Designing a nanobody against a Marinomonas SprT-like protein

A histidine stands among glutamates and leucines on a helix of our target, the SprT-like domain-containing protein from Marinomonas. The binder, a nanobody, is modelled against this helix and the loops nearby.

Target sequence: MFDCMNTNTSIDLEILELQHQVELCFELAETFFNHKFQPSHCNFKQKGRAAGTAHLQKNELRFNHFMYQQDPVEFLNTVVPHEVAHIIVYQIYGTSVRPHGKEWQAVMKKVYQLSPNRTHTFDLPPTKNSYLYACTCRQHEFTKRRHSRAQKGVEYICKQCHSCLTFIKDMHQTESATSNDM

Starting nanobody: QVQLVESGGGLVQPGGSLRLSCAASGFNFFLRPMNWVRQPPGKGLEWVSAITRSGLYAYYADSVEGRFTIIRDNDKKMVYLQMTSLKTEDTAVYYCARVDFTLFLGRSFFEDPEGQGTQVTVSS

The two are predicted to dock like this:
């Protein structure tokens, strides 16, 4: 790691790399279509199971930081062109075409030389409620904080059946997701 | 030969302004994002600012955000740093440098400076 660089500086450097890749993708499209595009601004606001989303009217690309960190090179080479292609299609055709329709597929194949059916294999972020507890009548998902309190002797009682909750298993694990719309 | 020639430094009072220039040649300037970095007296290099290849997006160290503005002119192959509200802590030799993403996670995200730099001294 760098010598004592703060977290904000590191995120700015990662965003700079993404923004650079975005602008290269726009340059390839400009050459291919002989058309000037407005390069999108990008950020790490994307959460959850998707690797990225294209916000067409804002000219904004949101990328998943957790997935980017797993394999930045693969992310830059696949996820970034995928989302840029949506902006390219929007700037040429507007909203009259399907998001992953033939126009988007052509941009992926002809401009970026990527398969339009490619899915990502990045691990999902850990779930917020990672610990399974049960009473007589049902199961309950605990946060890490609540689980820690339970392990330290705090009793939790189901309001429905009035039974004590007991620990079943740690559900906290990284999962890979397959997605057809990155 | 890659050349980056910095200029525009000088002596200013706290609160003053300066504009630094960097003339680039010998590489494909249009394809490269660019940095300003600085070396304070007796210290190592620290990152100041970066700008994308298009010039549309810029990024700043926390210590200079709101006071400095990085700009590029791709037609003239120039990078500028407009500095305002200067502080004594801004005293340093300033260099422009190409961004180096291959070192991003391991070291620094800038190539070693190529030029002589330009001295900025902020003193009463």
């Amino acid at each position: 790691m760098f010598d004592c660089m703060n977290t904000n500086t590191s995120i700015d450097l990662e965003i700079l790399e993404l923004q650079h890749q975005v602008e290269l993708c726009f340059e390839l499209a400009e050459t291919f279509f002989n058309h000037k595009f407005q390069p999108s601004h990008c950020n790490f606001k994307q959460k959850g199971r998707a690797a990225g989303t294209a916000h067409l009217q804002k000219n904004e690309l949101r990328f998943n930081h957790f997935m980017y960190q797993q394999d930045p090179v693969e992310f830059l080479n696949t996820v970034v062109p995928h989302e840029v292609a949506h902006i390219i299609v929007y700037q040429i055709y507007g909203t009259s075409v399907r998001p992953h329709g033939k126009e988007w597929q052509a941009v992926m194949k002809k401009v970026y030389q990527l398969s339009p059916n490619r899915t990502h294999t990045f691990d999902l972020p850990p779930t917020k409620n990672s610990y399974l507890y049960a009473c007589t009548c049902r199961q309950h998902e605990f946060t890490k904080r609540r689980h820690s309190r339970a392990q330290k002797g705090v009793e939790y009682i189901c309001k429905q059946c009035h039974s004590c909750l007991t620990f079943i298993k740690d559900m906290h694990q990284t999962e890979s997701a397959t997605s057809n719309d990155m | 030969q890659v050349q980056l020639v910095e200029s525009g430094g000088g002596l200013v009072q706290p609160g003053g302004s300066l504009r630094l220039s960097c003339a680039a040649s010998g590489f494909n300037f249009f394809l490269r994002p660019m940095n300003w970095v600085r070396q304070p007296p007796g210290k190592g290099l620290e990152w100041v600012s970066a700008i994308t290849r298009s010039g549309l997006y810029a990024y700043y160290a926390d210590s200079v955000e709101g006071r400095f503005t990085i700009i590029r002119d791709n037609d003239k192959k120039m990078v500028y740093l407009q500095m305002t509200s200067l502080k004594t802590e801004d005293t340093a030799v300033y260099y422009c440098a190409r961004v180096d993403f291959t070192l991003f996670l391991g070291r620094s995200f800038f190539e070693d400076p190529e030029g002589q730099g330009t001295q900025v001294t902020v003193s009463s």

Every structure here is computed, and each change in binding reflects how a structure prediction model rates the interface, not a measurement. Numbering runs sequentially along each chain, without an antibody scheme, and residues belong to the nanobody unless marked as the target's.

At the start, P33 and F101 meet that histidine, target H20. A50, Y59, V99 and F101 gather around target L16, while T52, R53 and S54 face the acidic target pair E23 and E27. Each step is compared with the reference, the best design so far.

Step 1. Problem: What does F109R do to the starting design? Solution: It is predicted to impair binding. F109 rests against target L13, and with arginine the nanobody cannot be placed reliably. A charged group is probably a poor partner for that leucine.

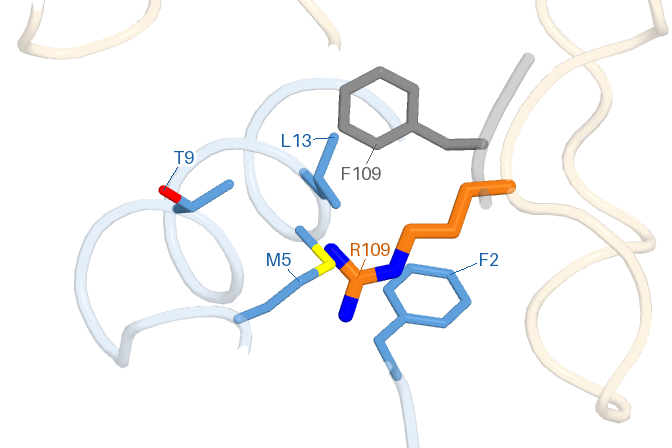
F109R overlaid on the earlier pose near target F2, M5, T9 and L13, with the old side chain gray, the new one orange and target residues blue. Here and below, any dashes link polar atoms that lie close in one sampled model; some don't hold up in repeat predictions, and the text doesn't count them.

Step 2. Problem: How does S54R fare? Solution: It comes out behind in the prediction. S54 hydrogen-bonds to target E23 through both backbone and side chain, whereas the variant has no dependable pose. Arginine complements the local charge, but perhaps cannot replace the serine's short-range bonding in this setting.

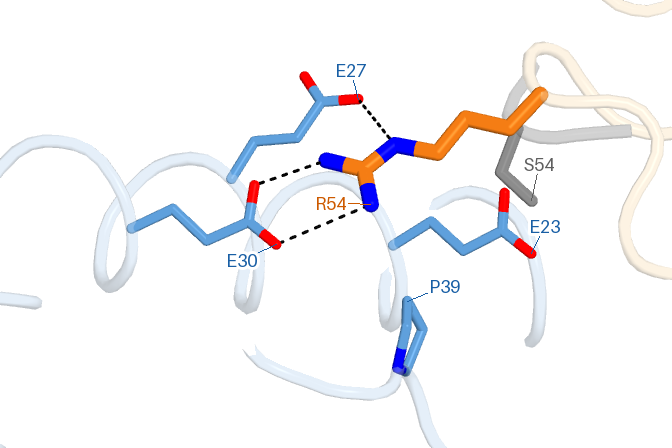
S54R with target E23, E27, E30 and P39.

Step 3. Problem: What follows from Y59R? Solution: Computed binding goes down. The tyrosine lies against target I15 and L16, a hydrophobic patch that likely suits a ring better than a charge. The variant's placement is uncertain.

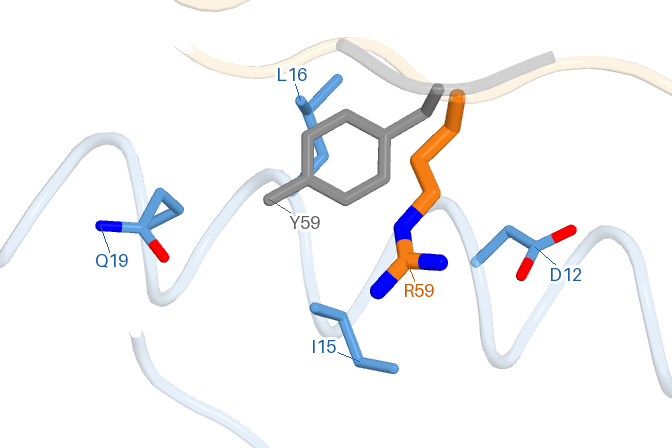
Y59R beside target D12, I15, L16 and Q19.

Step 4. Problem: Does E111I matter? Solution: It gives a better predicted binder and becomes the reference. The glutamate has no stable partner, while isoleucine grazes target F2 and the nanobody shifts. So faint a contact explains little, though shedding a negative charge near an acidic target may help.

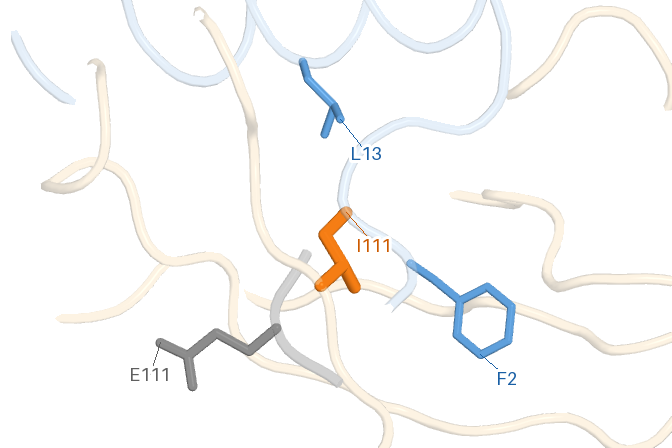
E111I near target F2 and L13, with the old binder overlaid on the new pose.

Step 5. Problem: What should we expect of P33N? Solution: Computed binding drops sharply. Proline sits against target H20, and no trustworthy pose emerges with asparagine. A polar amide may be costly to bury here.

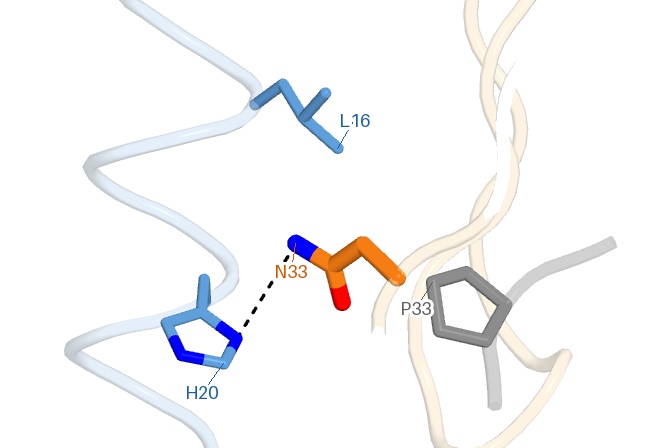
P33N with target L16 and H20.

Step 6. Problem: Where does F110L leave us? Solution: About level in the prediction, so F110 stays. Its ring contacts target M1 and D3, while leucine finds no lasting partner. That hold on the target's N-terminus seems to contribute little.

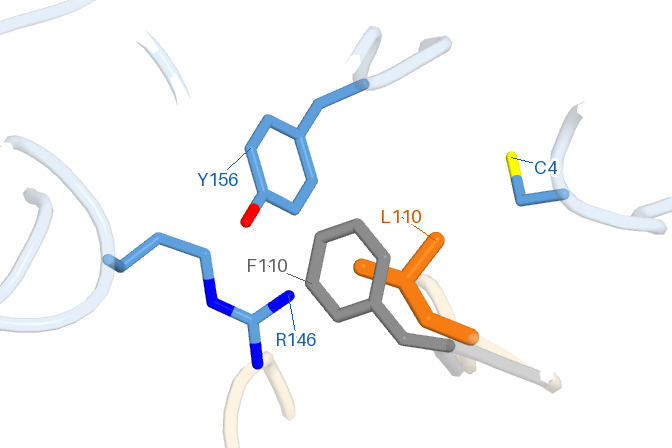
F110L with target C4, R146 and Y156, the old binder superimposed on the new pose.

Step 7. Problem: And F109A? Solution: This is expected to be a weaker binder. Alanine still touches target L13, but a methyl group offers much less surface than a ring. Together with step 1, this suggests that the position needs both bulk and nonpolar character.

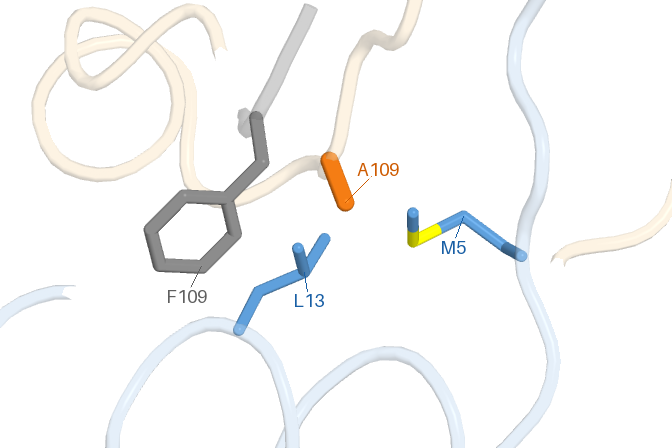
F109A beside target M5 and L13, with the old binder placed on the new pose.

Step 8. Problem: How does P33H compare with the reference? Solution: It comes out far behind in the prediction. Proline's contact with target H20 gives way to an unreliable pose. Histidine is larger and more polar, and plausibly fits badly so close to the helix.

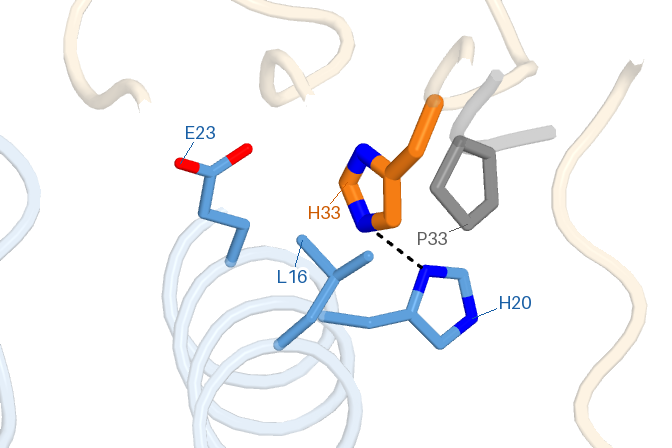
P33H among target L16, H20 and E23.

Step 9. Problem: What is the effect of L31E? Solution: Computed binding goes up, and the substitution is kept. Both leucine and glutamate only brush target H20, but R53 now settles against target E23. The benefit may be indirect, since the contacts at position 31 do not explain it.

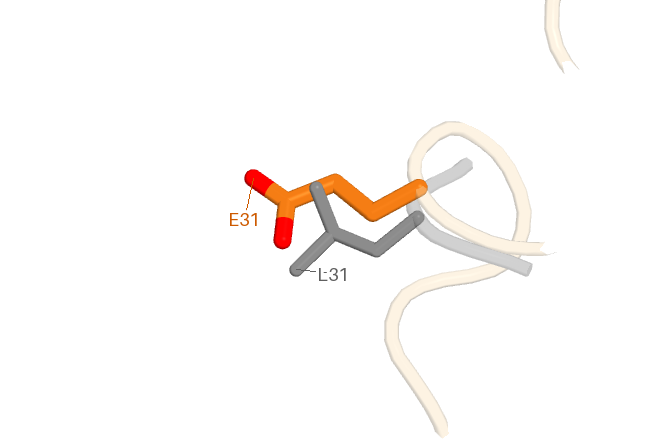
L31E, with no target residue near enough to draw.

Step 10. Problem: What happens when P33V/S54R/F104G/F110S arrive together? Solution: The combination comes out ahead in the prediction, and all four carry forward. Valine keeps the contacts that proline has by now with target L16 and H20. R54 trades the serine's hydrogen bonds to target E23 for salt bridges with target E27 and E30. G104 gives up the ring's contacts with target E17, Y68 and P72, and S110 only skims target M1, where F110 was resting. The pose moves, and packing is lost between T52 and target Q19 and between R53 and target E23. This step alone cannot credit any one substitution.

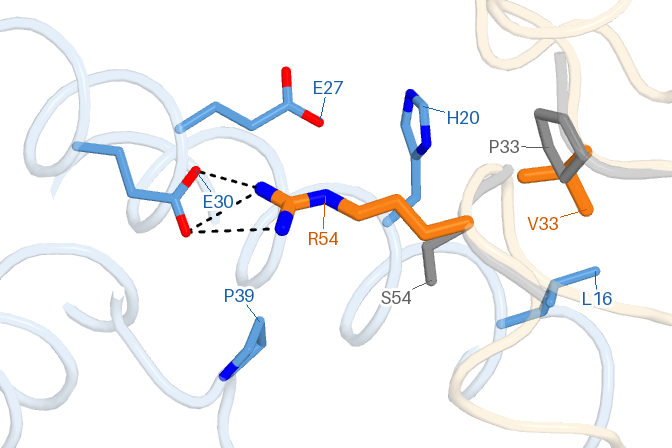
S54R and P33V with target L16, H20, E27, E30 and P39, the old binder overlaid on the new pose.

Step 11. Problem: What does L56F bring? Solution: It is predicted to improve binding and joins the reference. Leucine reaches only target P39, whereas phenylalanine spans target Q38 and P39. R54 also gains packing against target E27, and Y57 against target P39. The broader ring appears to cover this loop more fully.

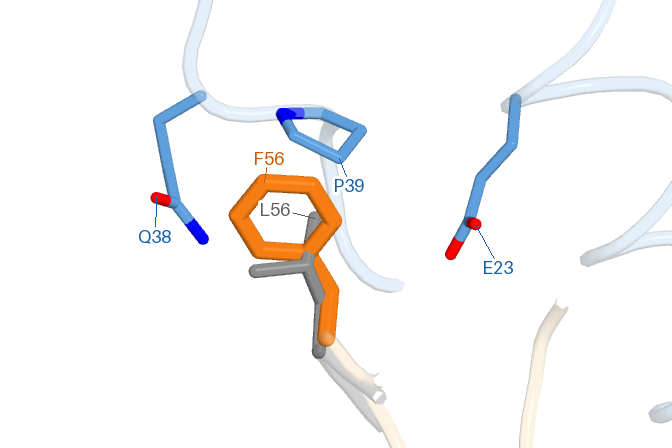
L56F beside target E23, Q38 and P39.

Step 12. Problem: Does L103G change the picture? Solution: Computed binding is essentially unchanged, and L103 remains. Leucine has no consistent contact, while the glycine backbone hydrogen-bonds to target E17. Y59 adds a hydrogen bond to target H41, and I111 meets target L13. Greater loop flexibility may offset these gains.

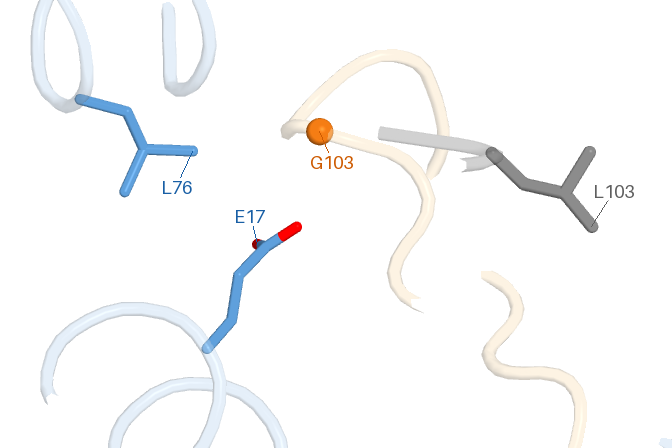
L103G with target E17 and L76, the old binder superimposed on the new pose.

Step 13. Problem: What if R54S restores the serine? Solution: The result is a poorer predicted binder, so R54 stays. The hydrogen bonds and R53's packing return at target E23, but position 54 loses its salt bridges to target E27 and E30. W47 also leaves target D12 and L13, and R53 leaves target H20. The preference in step 2 was the opposite, so arginine's value apparently depends on the surrounding residues and pose.

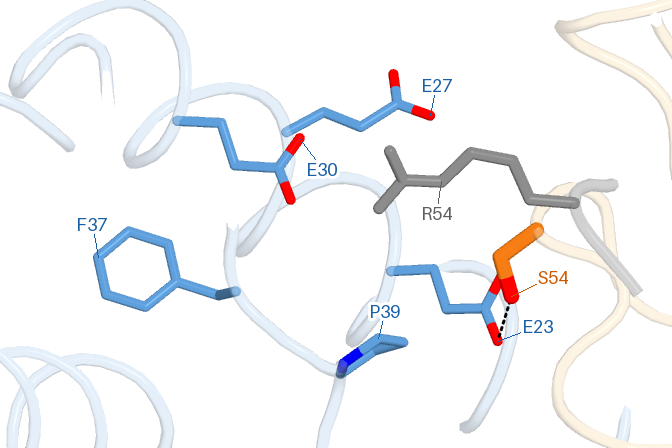
R54S with target E23, E27, E30, F37 and P39.

Step 14. Problem: How does D112E turn out? Solution: Predicted binding holds about steady, and D112 is retained. Aspartate leans on target M1, while the longer glutamate makes no persistent contact. Again, the target's N-terminus looks dispensable.

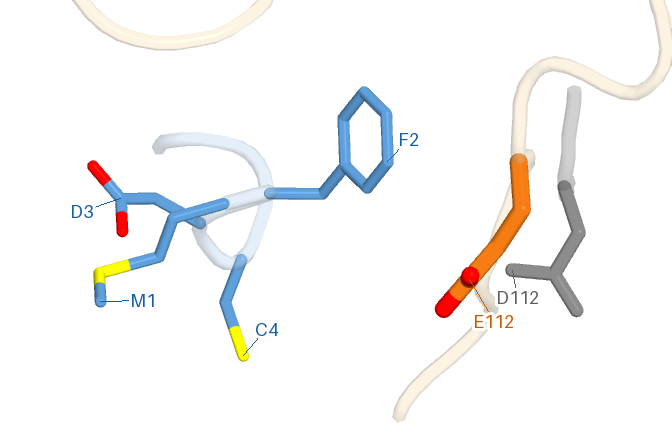
D112E near target M1, F2, D3 and C4.

Step 15. Problem: What comes of V33I? Solution: It roughly ties in the prediction, leaving valine in place. Both side chains lie against target L16 and H20, so an extra carbon seems tolerated. R107 gains a salt bridge to target E14, I111 reaches target L13 and P113 meets target F2, without evident benefit.

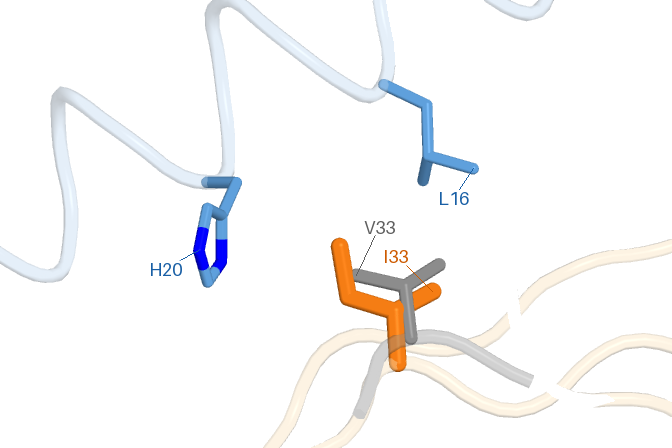
V33I with target L16 and H20.

The best design is that of step 11, carrying L31E/P33V/S54R/L56F/F104G/F110S/E111I. It is a far better predicted binder than the start, and its interface is modelled with confidence.

Final nanobody: QVQLVESGGGLVQPGGSLRLSCAASGFNFFERVMNWVRQPPGKGLEWVSAITRRGFYAYYADSVEGRFTIIRDNDKKMVYLQMTSLKTEDTAVYYCARVDFTLGLGRSFSIDPEGQGTQVTVSS

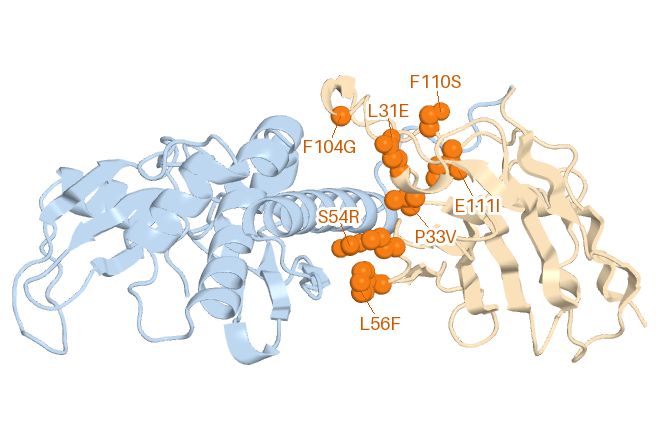
The final complex, with the target pale blue, the nanobody pale orange and side chains that differ from the start as orange spheres.

What, then, does this target want? Along the helix, the predictions favor nonpolar contact: valine or isoleucine at 33 against target L16 and H20, F109 against target L13, and Y59 against target I15 and L16. At the loop, they favor F56 over target Q38 and P39. Its neighbor Y57 hydrogen-bonds to that loop's backbone and F101 covers target H20, though neither is varied here.

At the target's acidic E27 and E30, the predictions favor R54 alongside R53, but only in the later design. They also prefer E31 and I111, for less clear reasons. They disfavor asparagine or histidine at 33, arginine at 59 or 109, and alanine at 109, and they do not reward every added contact.